The starting design is a helical minibinder of 89 residues, set against a nucleotidyltransferase domain-containing protein from Magnetococcales.

Target sequence: MVAPDIVRTIKNYLNRLEERGMPVAFGVLYGSFSRGDEHADSDVDLVVVSPRFDNPDSWSDTELLWETTVFTDSRIEPVGVGLKQWHEEDGIPLIEIARREGRIIQPY

Starting binder sequence: HLPEAILLEKIKVRILNQIKDEELRREVEKFVEELEKKIEAAGNDLEKVRALALEYFKKIKEIFGDKGEEYKNVMEELMRIIVLLIKMQ

Computed backbone of the complex, before any changes:
């Protein structure tokens, strides 16, 4: 079971991304917080699924992911994944791990 | 803070080894050194630390200019350094 305060933290982060102009389909929490073996120094490993990452030029979008952690929770380690990429692309280890064992978190 | 300090040093070495242009490498070294000093000086002043982070996010694109696509992974690692330094405060 994922702790409720981490879920609320992630929802707040995803909502702040939307406020700053990024449409968010959903987040995927993976890693130690997903498995329940986190400790005080654990990062919050988060895939952010957005159609913005299906476009080739994503620097401003990548910058937005990292800037938003500063205003919400600096433990969050964000990775942007395209919406088509999430559903269609095979063979990317991080995406495969997130699909298999990740917890989907809606922004709302 | 010891695990984060070890991670920070690993990231710094990895970044610098990827930069072939000597002048660019020196600019990145200066960026990291200046940021470390300013974050330390800001201490626990959250507003000042956040303002520094935003300033330095903008500086990343300025440093790389038209080489940004070539060094996109390095630029993201610098963002990670900024956030890591904040976390260490």
């Amino acid at each position: 079971m994922v702790a409720p305060d981490i879920v609320r933290t992630i929802k707040n982060y995803l909502n702040r991304l939307e406020e700053r102009g990024m449409p968010v389909a959903f987040g995927v929490l993976y890693g130690s917080f997903s498995r329940g073996d986190e400790h005080a120094d654990s990062d919050v490993d988060l895939v952010v699924v957005s159609p913005r990452f299906d476009n080739p030029d994503s620097w401003s979008d990548t910058e937005l992911l990292w800037e938003t952690t500063v205003f919400t929770d600096s433990r969050i380690e964000p990775v942007g994944v395209g919406l088509k990429q999430w559903h269609e692309e095979d063979g990317i280890p991080l995406i495969e791990i997130a699909r298999r064992e990740g917890r989907i978190i809606q922004p709302y | 803070h010891l695990p984060e300090a070890i991670l920070l040093e690993k990231i710094k070495v990895r970044i610098l080894n990827q930069i072939k242009d000597e002048e660019l490498r020196r600019e990145v070294e200066k960026f990291v050194e200046e940021l470390e000093k300013k974050i330390e000086a800001a201490g626990n002043d959250l507003e000042k630390v956040r303002a520094l982070a935003l300033e330095y996010f903008k500086k990343i694109k300025e440093i790389f200019g038209d080489k940004g696509e070539e060094y996109k992974n390095v630029m993201e690692e610098l963002m990670r350094i900024i956030v890591l330094l904040i976390k260490m405060q």

All structures here are predicted, and every change in binding is calculated from them rather than measured.

The binder lays its third and fourth helices along a target helix that exposes Trp59, Trp66, Val70 and Phe71. At one end, binder Ile60, Lys61, Met75 and Met79 gather around target Trp59. In the middle, binder Phe57, Glu76, Met79, Arg80 and Val83 surround target Trp66, with Glu76 hydrogen-bonded to it. At the other end, binder Arg50, Ala53, Leu54 and Ile86 cover the patch formed by target Val70 and Phe71. Along the acidic rim of the site, binder Arg80 forms a salt bridge with target Glu77, as does binder Lys87 with target Asp43.

## Aspartate at position 75

The first candidate, M75D, is predicted to impair binding. Binder Met75 rests on the ring of target Trp59, and with aspartate there the complex cannot be modelled with confidence. A short, charged side chain is probably a poor substitute beside an aromatic surface, where it would shed water with little in return. The starting design remains the reference, the best so far and the basis for the next candidate.

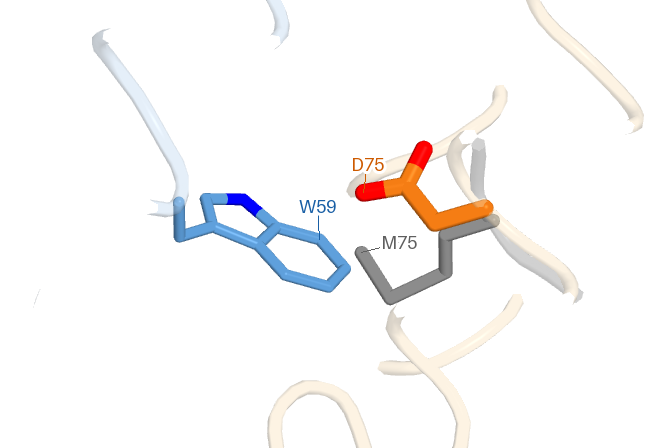
M75D beside target Trp59, with the old side chain in gray, the new one in orange and the target in blue. In every panel, a dashed line is a polar contact in that particular model; only those that persist from model to model count as bonds in the text.

## Positions 54 and 72

With L54Q and K72L together, computed binding goes up. Binder Gln54 keeps the leucine's contact with target Phe71 but lets go of Glu67. On the fourth helix, binder Lys72 only grazes target Pro56, Ser58 and Trp59, whereas Leu72 settles against Trp59. Added nonpolar cover for that ring is a plausible cause, although neither mutation is tested alone. Both are carried into the new reference.

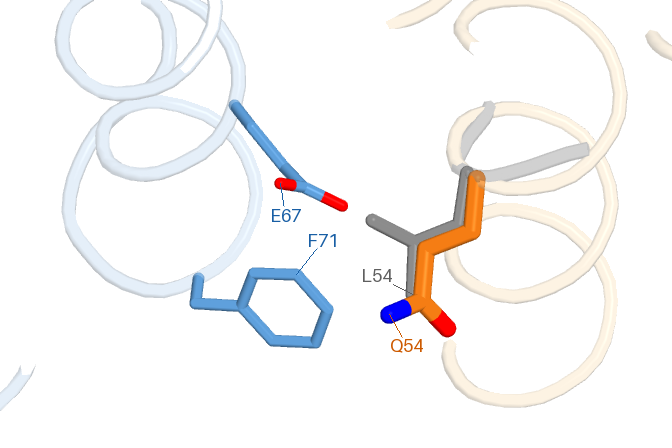
L54Q with target Glu67 and Phe71.

## Arginine at position 61

K61R scores about level with the reference. Binder Lys61 lies against target Trp59, while the arginine instead forms a salt bridge with target Glu63. The ion pair seems to be worth roughly as much as the packing it replaces, and the mutation is not kept.

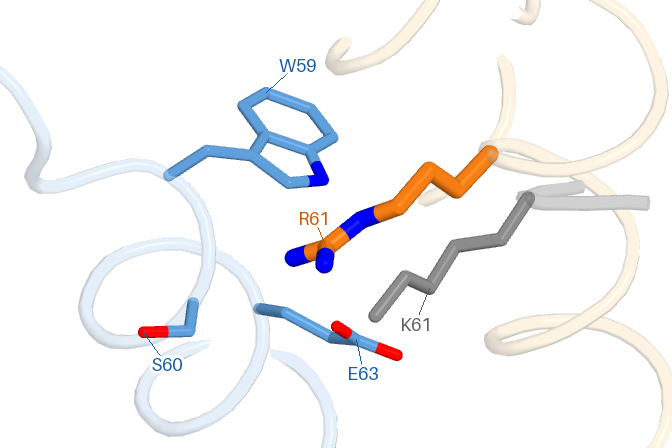
K61R near target Trp59, Ser60 and Glu63.

## Positions 57, 76 and 87

The candidate bearing F57Y, E76K and K87R is expected to be a much weaker binder. In the reference, binder Phe57 touches target Trp66, Glu67 and Val70, binder Glu76 hydrogen-bonds to Trp66, and binder Lys87 pairs with target Asp43. No reliable arrangement emerges for the mutant. Lysine cannot accept a hydrogen bond from tryptophan as glutamate can, which makes E76K a suspect, but the effects cannot be separated.

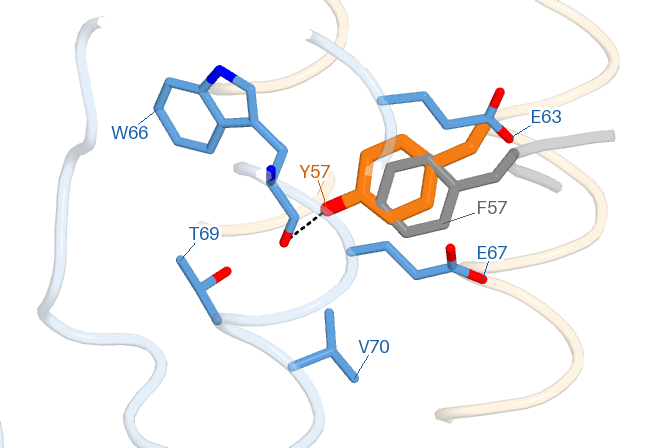
F57Y among target Glu63, Trp66, Glu67, Thr69 and Val70.

## Isoleucine at position 83

V83I scores below the reference. Either side chain meets target Trp66 and Ser74, but elsewhere binder Glu76 loses touch with target Thr62 and binder Gln54 picks up target Glu67. These shifts suggest that valine already fills the space, so that even one extra carbon nudges the helices out of place.

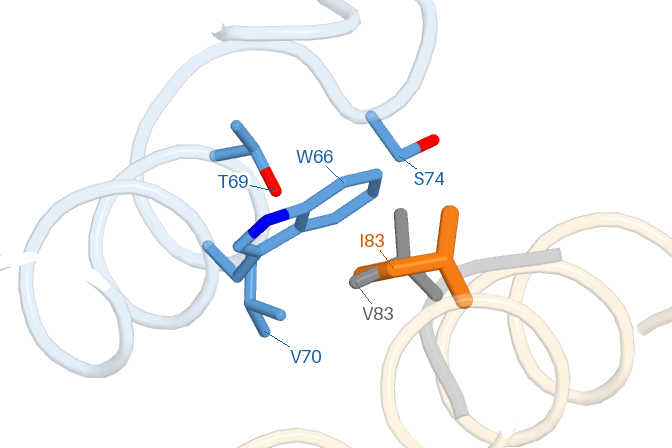
V83I facing target Trp66, Thr69, Val70 and Ser74.

## Charges along the fourth helix

When E76K, R80Y and K87E are combined, computed binding falls steeply. The mutations remove the binder groups that hydrogen-bond to target Trp66 and form salt bridges with target Glu77 and Asp43. Binder Glu87 would also bring negative charge to the acidic rim. A charge mismatch is therefore a reasonable reading, though the candidate's placement is too uncertain to confirm it.

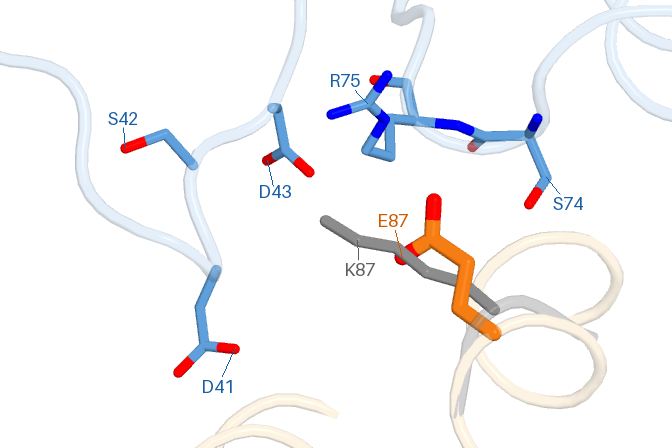
K87E with target Asp41, Ser42, Asp43, Ser74 and Arg75.

## Isoleucine at position 50

R50I is predicted to weaken binding. Binder Arg50 stretches over target Val70 and Phe71 and donates a hydrogen bond to the Val70 backbone. Isoleucine retains only the contact with Phe71. Hydrophobic as this patch is, it appears to be better served by a long side chain with a polar tip.

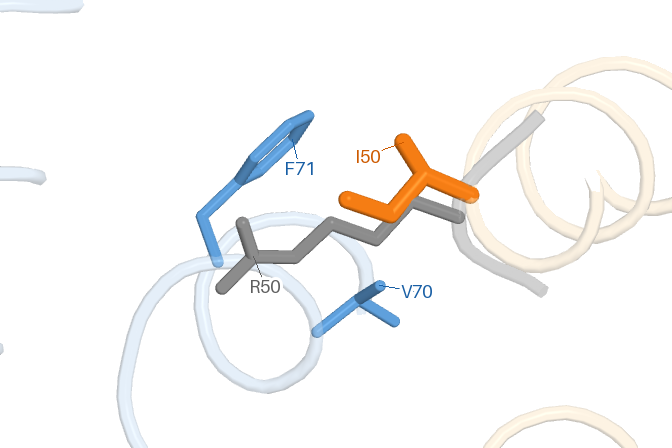
R50I next to target Val70 and Phe71.

## Positions 50, 61 and 76

Together, R50K, K61S and E76D score far below the reference. Each shortens a binder side chain that reaches the target: Arg50 to Val70 and Phe71, Lys61 to Trp59, and Glu76 to Thr62 and Trp66. Lost reach may matter even where charge is preserved, but there is no trustworthy model of the complex to show which loss counts most.

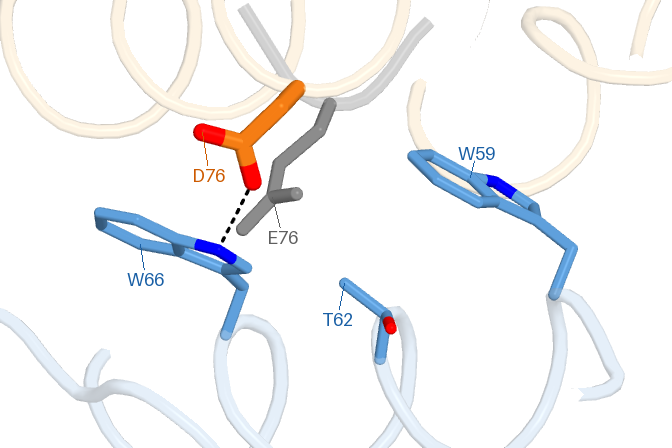
E76D alongside target Trp59, Thr62 and Trp66.

## Leucine at position 53

The single mutation A53L is predicted to impair binding severely. The methyl group of binder Ala53 sits directly against target Val70, and the leucine variant finds no convincing fit. The likely cause is crowding: where helices approach this closely, a larger side chain can hold the surfaces apart.

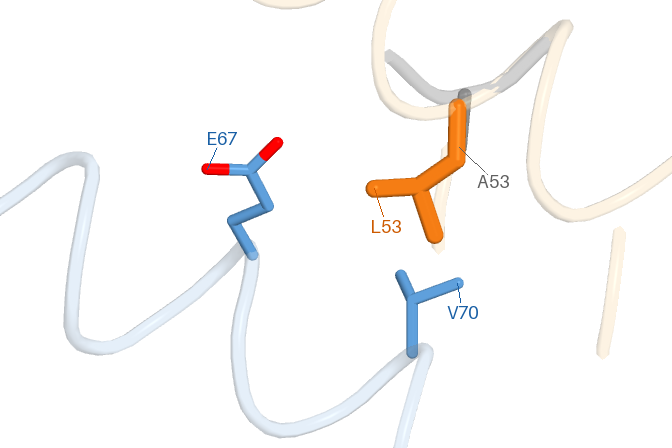
A53L, laid onto the earlier design's pose, with target Glu67 and Val70.

## Lysine at position 7

With L7K, computed binding rises sharply. Binder Leu7, on the first helix, has no lasting contact with the target, whereas Lys7 forms salt bridges with target Asp43 and Glu77. The gain probably comes from placing a flexible, positive side chain between these carboxylates without giving up an existing contact. This candidate becomes the reference.

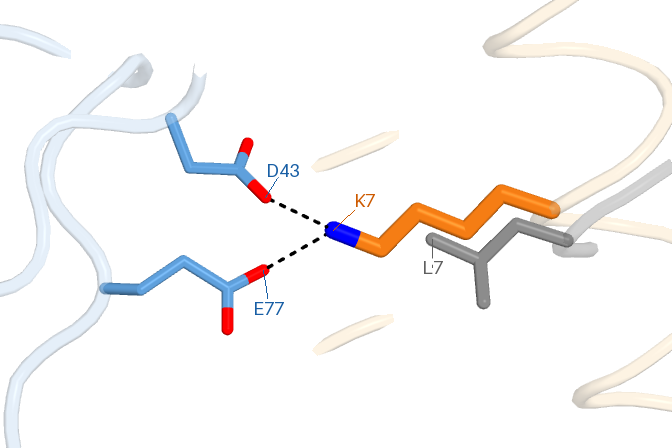
L7K with target Asp43 and Glu77.

## Positions 79 and 80

The pairing of M79L with R80F is expected to give a weaker binder. Like the methionine, binder Leu79 touches target Trp59, Thr62, Glu63 and Trp66. Binder Phe80 lies against target Trp66 and Glu77 but cannot keep the arginine's salt bridge. Binder Glu76 also parts from Trp66, and binder Arg50 loses a hydrogen bond that it makes to the target Phe71 backbone in the reference. The polar losses may explain the decline, though either mutation could contribute.

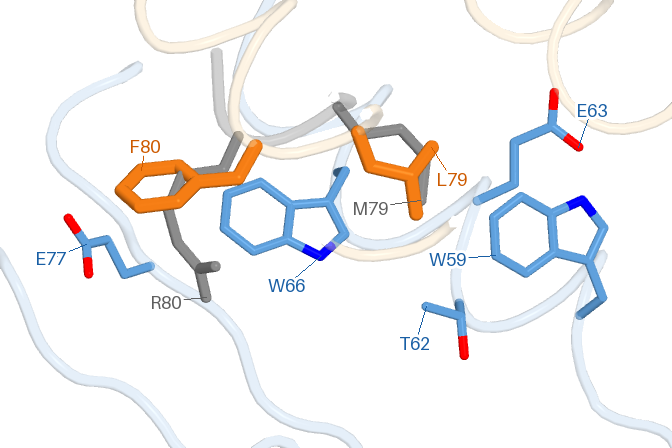
M79L and R80F against target Trp59, Thr62, Glu63, Trp66 and Glu77.

## Positions 50 and 75

R50K with M75V is markedly inferior by the score. Binder Lys50 still covers target Val70 and Phe71, but without the arginine's hydrogen bonds to their backbone, and binder Val75 still meets target Trp59. Nearby, binder Phe57 leaves Val70 and binder Met79 leaves Trp59. New contacts, from binder Lys61 to target Glu63 and from binder Phe64 to Trp59, apparently fail to compensate.

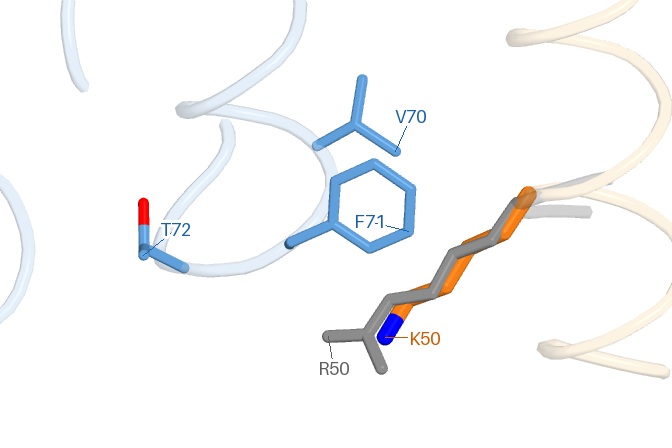
R50K beside target Val70, Phe71 and Thr72.

## Leucine at position 4

E4L leaves computed binding essentially unchanged. Binder Glu4 sits near the like charge of target Asp41, and leucine replaces that encounter with simple packing. The repulsion may be mild to begin with, perhaps because water screens it at the edge of the site. The reference keeps its glutamate.

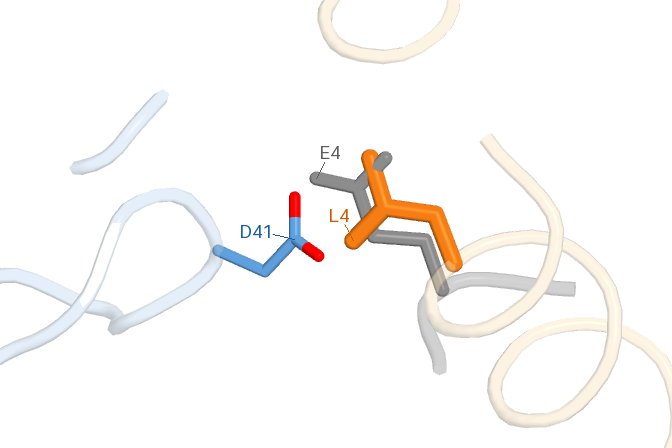
E4L near target Asp41.

## Methionine at position 57

F57M scores about the same as the reference. Binder Met57 holds on to target Trp66 and Glu67 but not Val70. Binder Gln54 gains contact with Glu67, while binder Arg50 loses its hydrogen bond to target Phe71 and binder Met79 moves off target Thr62. An aromatic ring thus seems dispensable here, but the mutation is not adopted.

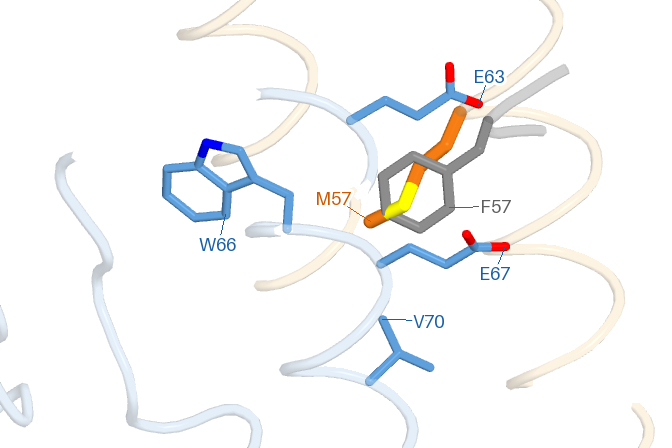
F57M among target Glu63, Trp66, Glu67 and Val70.

## Positions 61 and 75

Computed binding goes down with K61Y and M75L. Where binder Lys61 simply leans on target Trp59, Tyr61 both touches and hydrogen-bonds to Trp59 and Glu63. Binder Leu75 stays on Trp59, as the methionine does. Apart from binder Phe57 slipping off target Val70, the contacts offer little to explain the result.

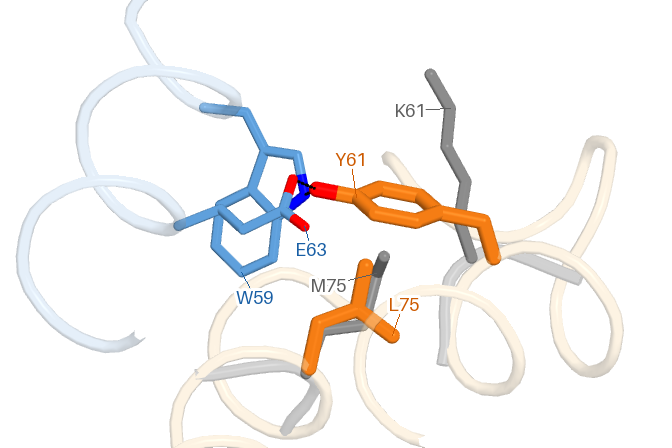
K61Y and M75L around target Trp59 and Glu63.

## Tyrosine at position 80

R80Y on its own is inferior by the score. Binder Tyr80 preserves packing against target Trp66 and lies against target Glu77, but offers that carboxylate a neutral hydrogen bond in place of a salt bridge. As with the earlier phenylalanine, the implication is that an aromatic ring does not make up for the positive charge.

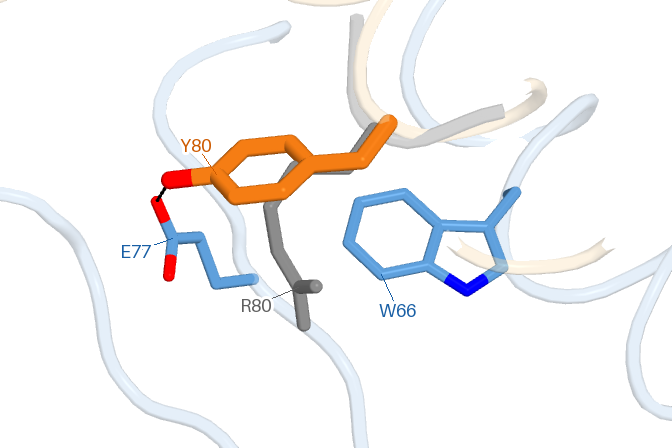
R80Y with target Trp66 and Glu77.

## Positions 3, 50 and 83

A candidate combining P3T, R50K and V83P is expected to bind far more weakly. Binder Thr3 loses the proline's faint contact with target Asp41, and binder Lys50 retains only packing against target Phe71, with no backbone hydrogen bonds. Binder Pro83 still meets target Trp66 and Ser74, but proline lacks the amide hydrogen that a helix uses and may distort the fourth helix. The changes at 50 and 83 are both plausible causes.

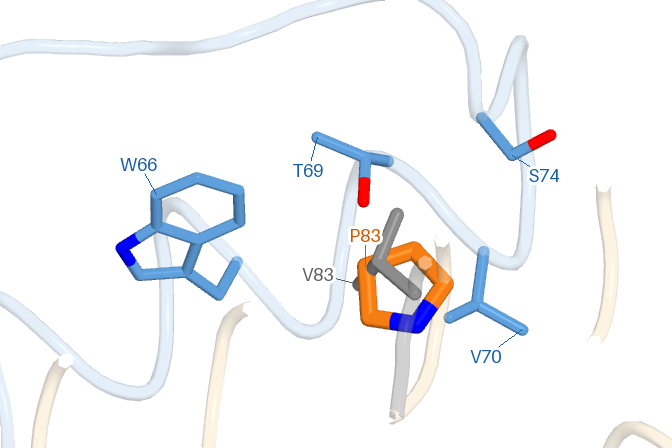
V83P facing target Trp66, Thr69, Val70 and Ser74.

## Positions 4, 50 and 75

E4Y, R50N and M75L produce a large drop in computed binding. Binder Tyr4 replaces a like charge with packing at target Asp41, binder Leu75 remains on target Trp59, and binder Lys87 gains target Ser74. The visible loss is at binder Asn50, which touches target Val70 but gives up Phe71 and the backbone hydrogen bonds. This fits the other replacements of Arg50, although the accompanying mutations may share the blame.

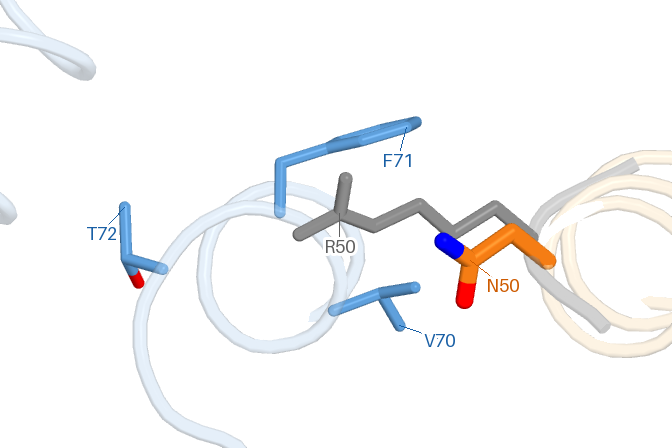
R50N next to target Val70, Phe71 and Thr72.

## Positions 4, 54 and 57

E4L, Q54L and F57M together are predicted to improve binding. Binder Leu4 rests on target Asp41, removing the like charge. The restored binder Leu54 spans target Glu67, Val70 and Phe71, where glutamine reaches only Phe71, and binder Met57 matches the phenylalanine's contacts with target Trp66, Glu67 and Val70. Binder Lys58 gains a salt bridge to Glu67, and binder Arg80 and Lys87 add packing against target Glu77 and Ser74, respectively. Binder Arg50, however, loses its backbone hydrogen bonds and its contact with Phe71.

Since E4L and F57M are each neutral alone, the gain may come from Leu54 or from the way the mutations fit together. This candidate becomes the reference.

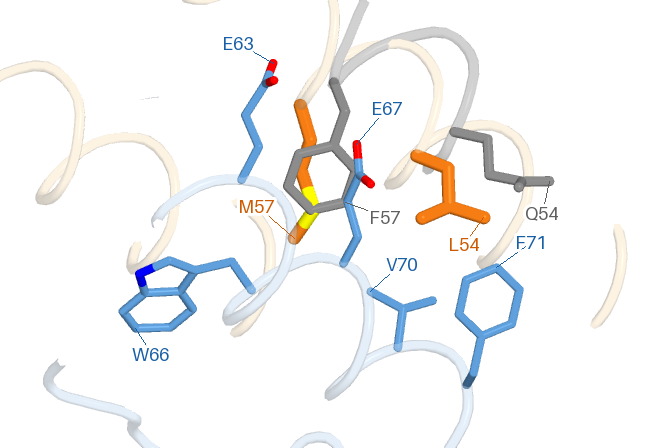
F57M and Q54L against target Glu63, Trp66, Glu67, Val70 and Phe71.

## What the target asks of a binder

This last reference is the best design overall and scores far above the start, from which it differs by E4L, L7K, F57M and K72L.

Final binder sequence: HLPLAIKLEKIKVRILNQIKDEELRREVEKFVEELEKKIEAAGNDLEKVRALALEYMKKIKEIFGDKGEEYLNVMEELMRIIVLLIKMQ

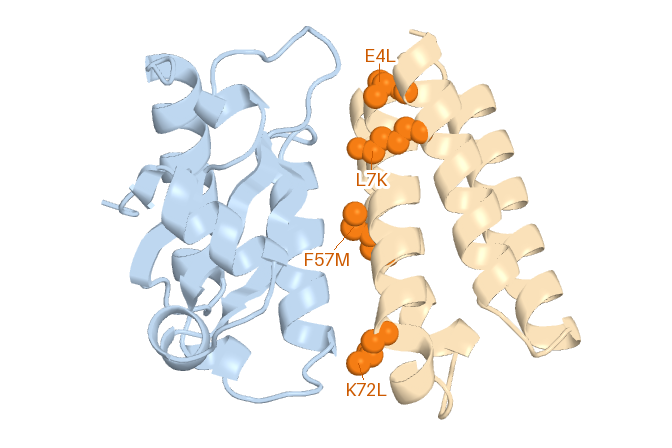
The whole final complex, with the target in pale blue, the binder in pale orange and the side chains that differ from the start as orange spheres.

The final interface is modelled with confidence. It leaves binder Glu69 near the like charge of target Asp57, a pairing that goes untested, and binder Leu72 is no longer among its steady contacts.

The predictions favor close, nonpolar cover for the target's Trp59, Trp66, Val70 and Phe71. On the binder, this means leucine at 54, methionine or phenylalanine at 57 and methionines at 75 and 79, supported by Ile60, Ile86 and the long side chain of Lys61. Alanine at 53 and valine at 83 are preferred to the larger residues tried, and Glu76 supplies a hydrogen-bond acceptor for target Trp66. Arginine is favored at binder position 50, where every candidate with a replacement scores lower, although the final design shows that its backbone hydrogen bonds are not indispensable.

Around this core, the predictions favor long, positive side chains facing the target's acids: binder Lys7, Arg80 and Lys87 toward Asp43 and Glu77, and binder Lys58 toward Glu67. Lys7 gives the clearest gain traceable to a single mutation. The same predictions argue against an acid at binder position 75, extra bulk at 53 or 83, and an aromatic ring in place of the charge at 80. Less directly, since these changes appear only in combinations, they also discourage charge reversal at 76 or 87 and proline within the fourth helix.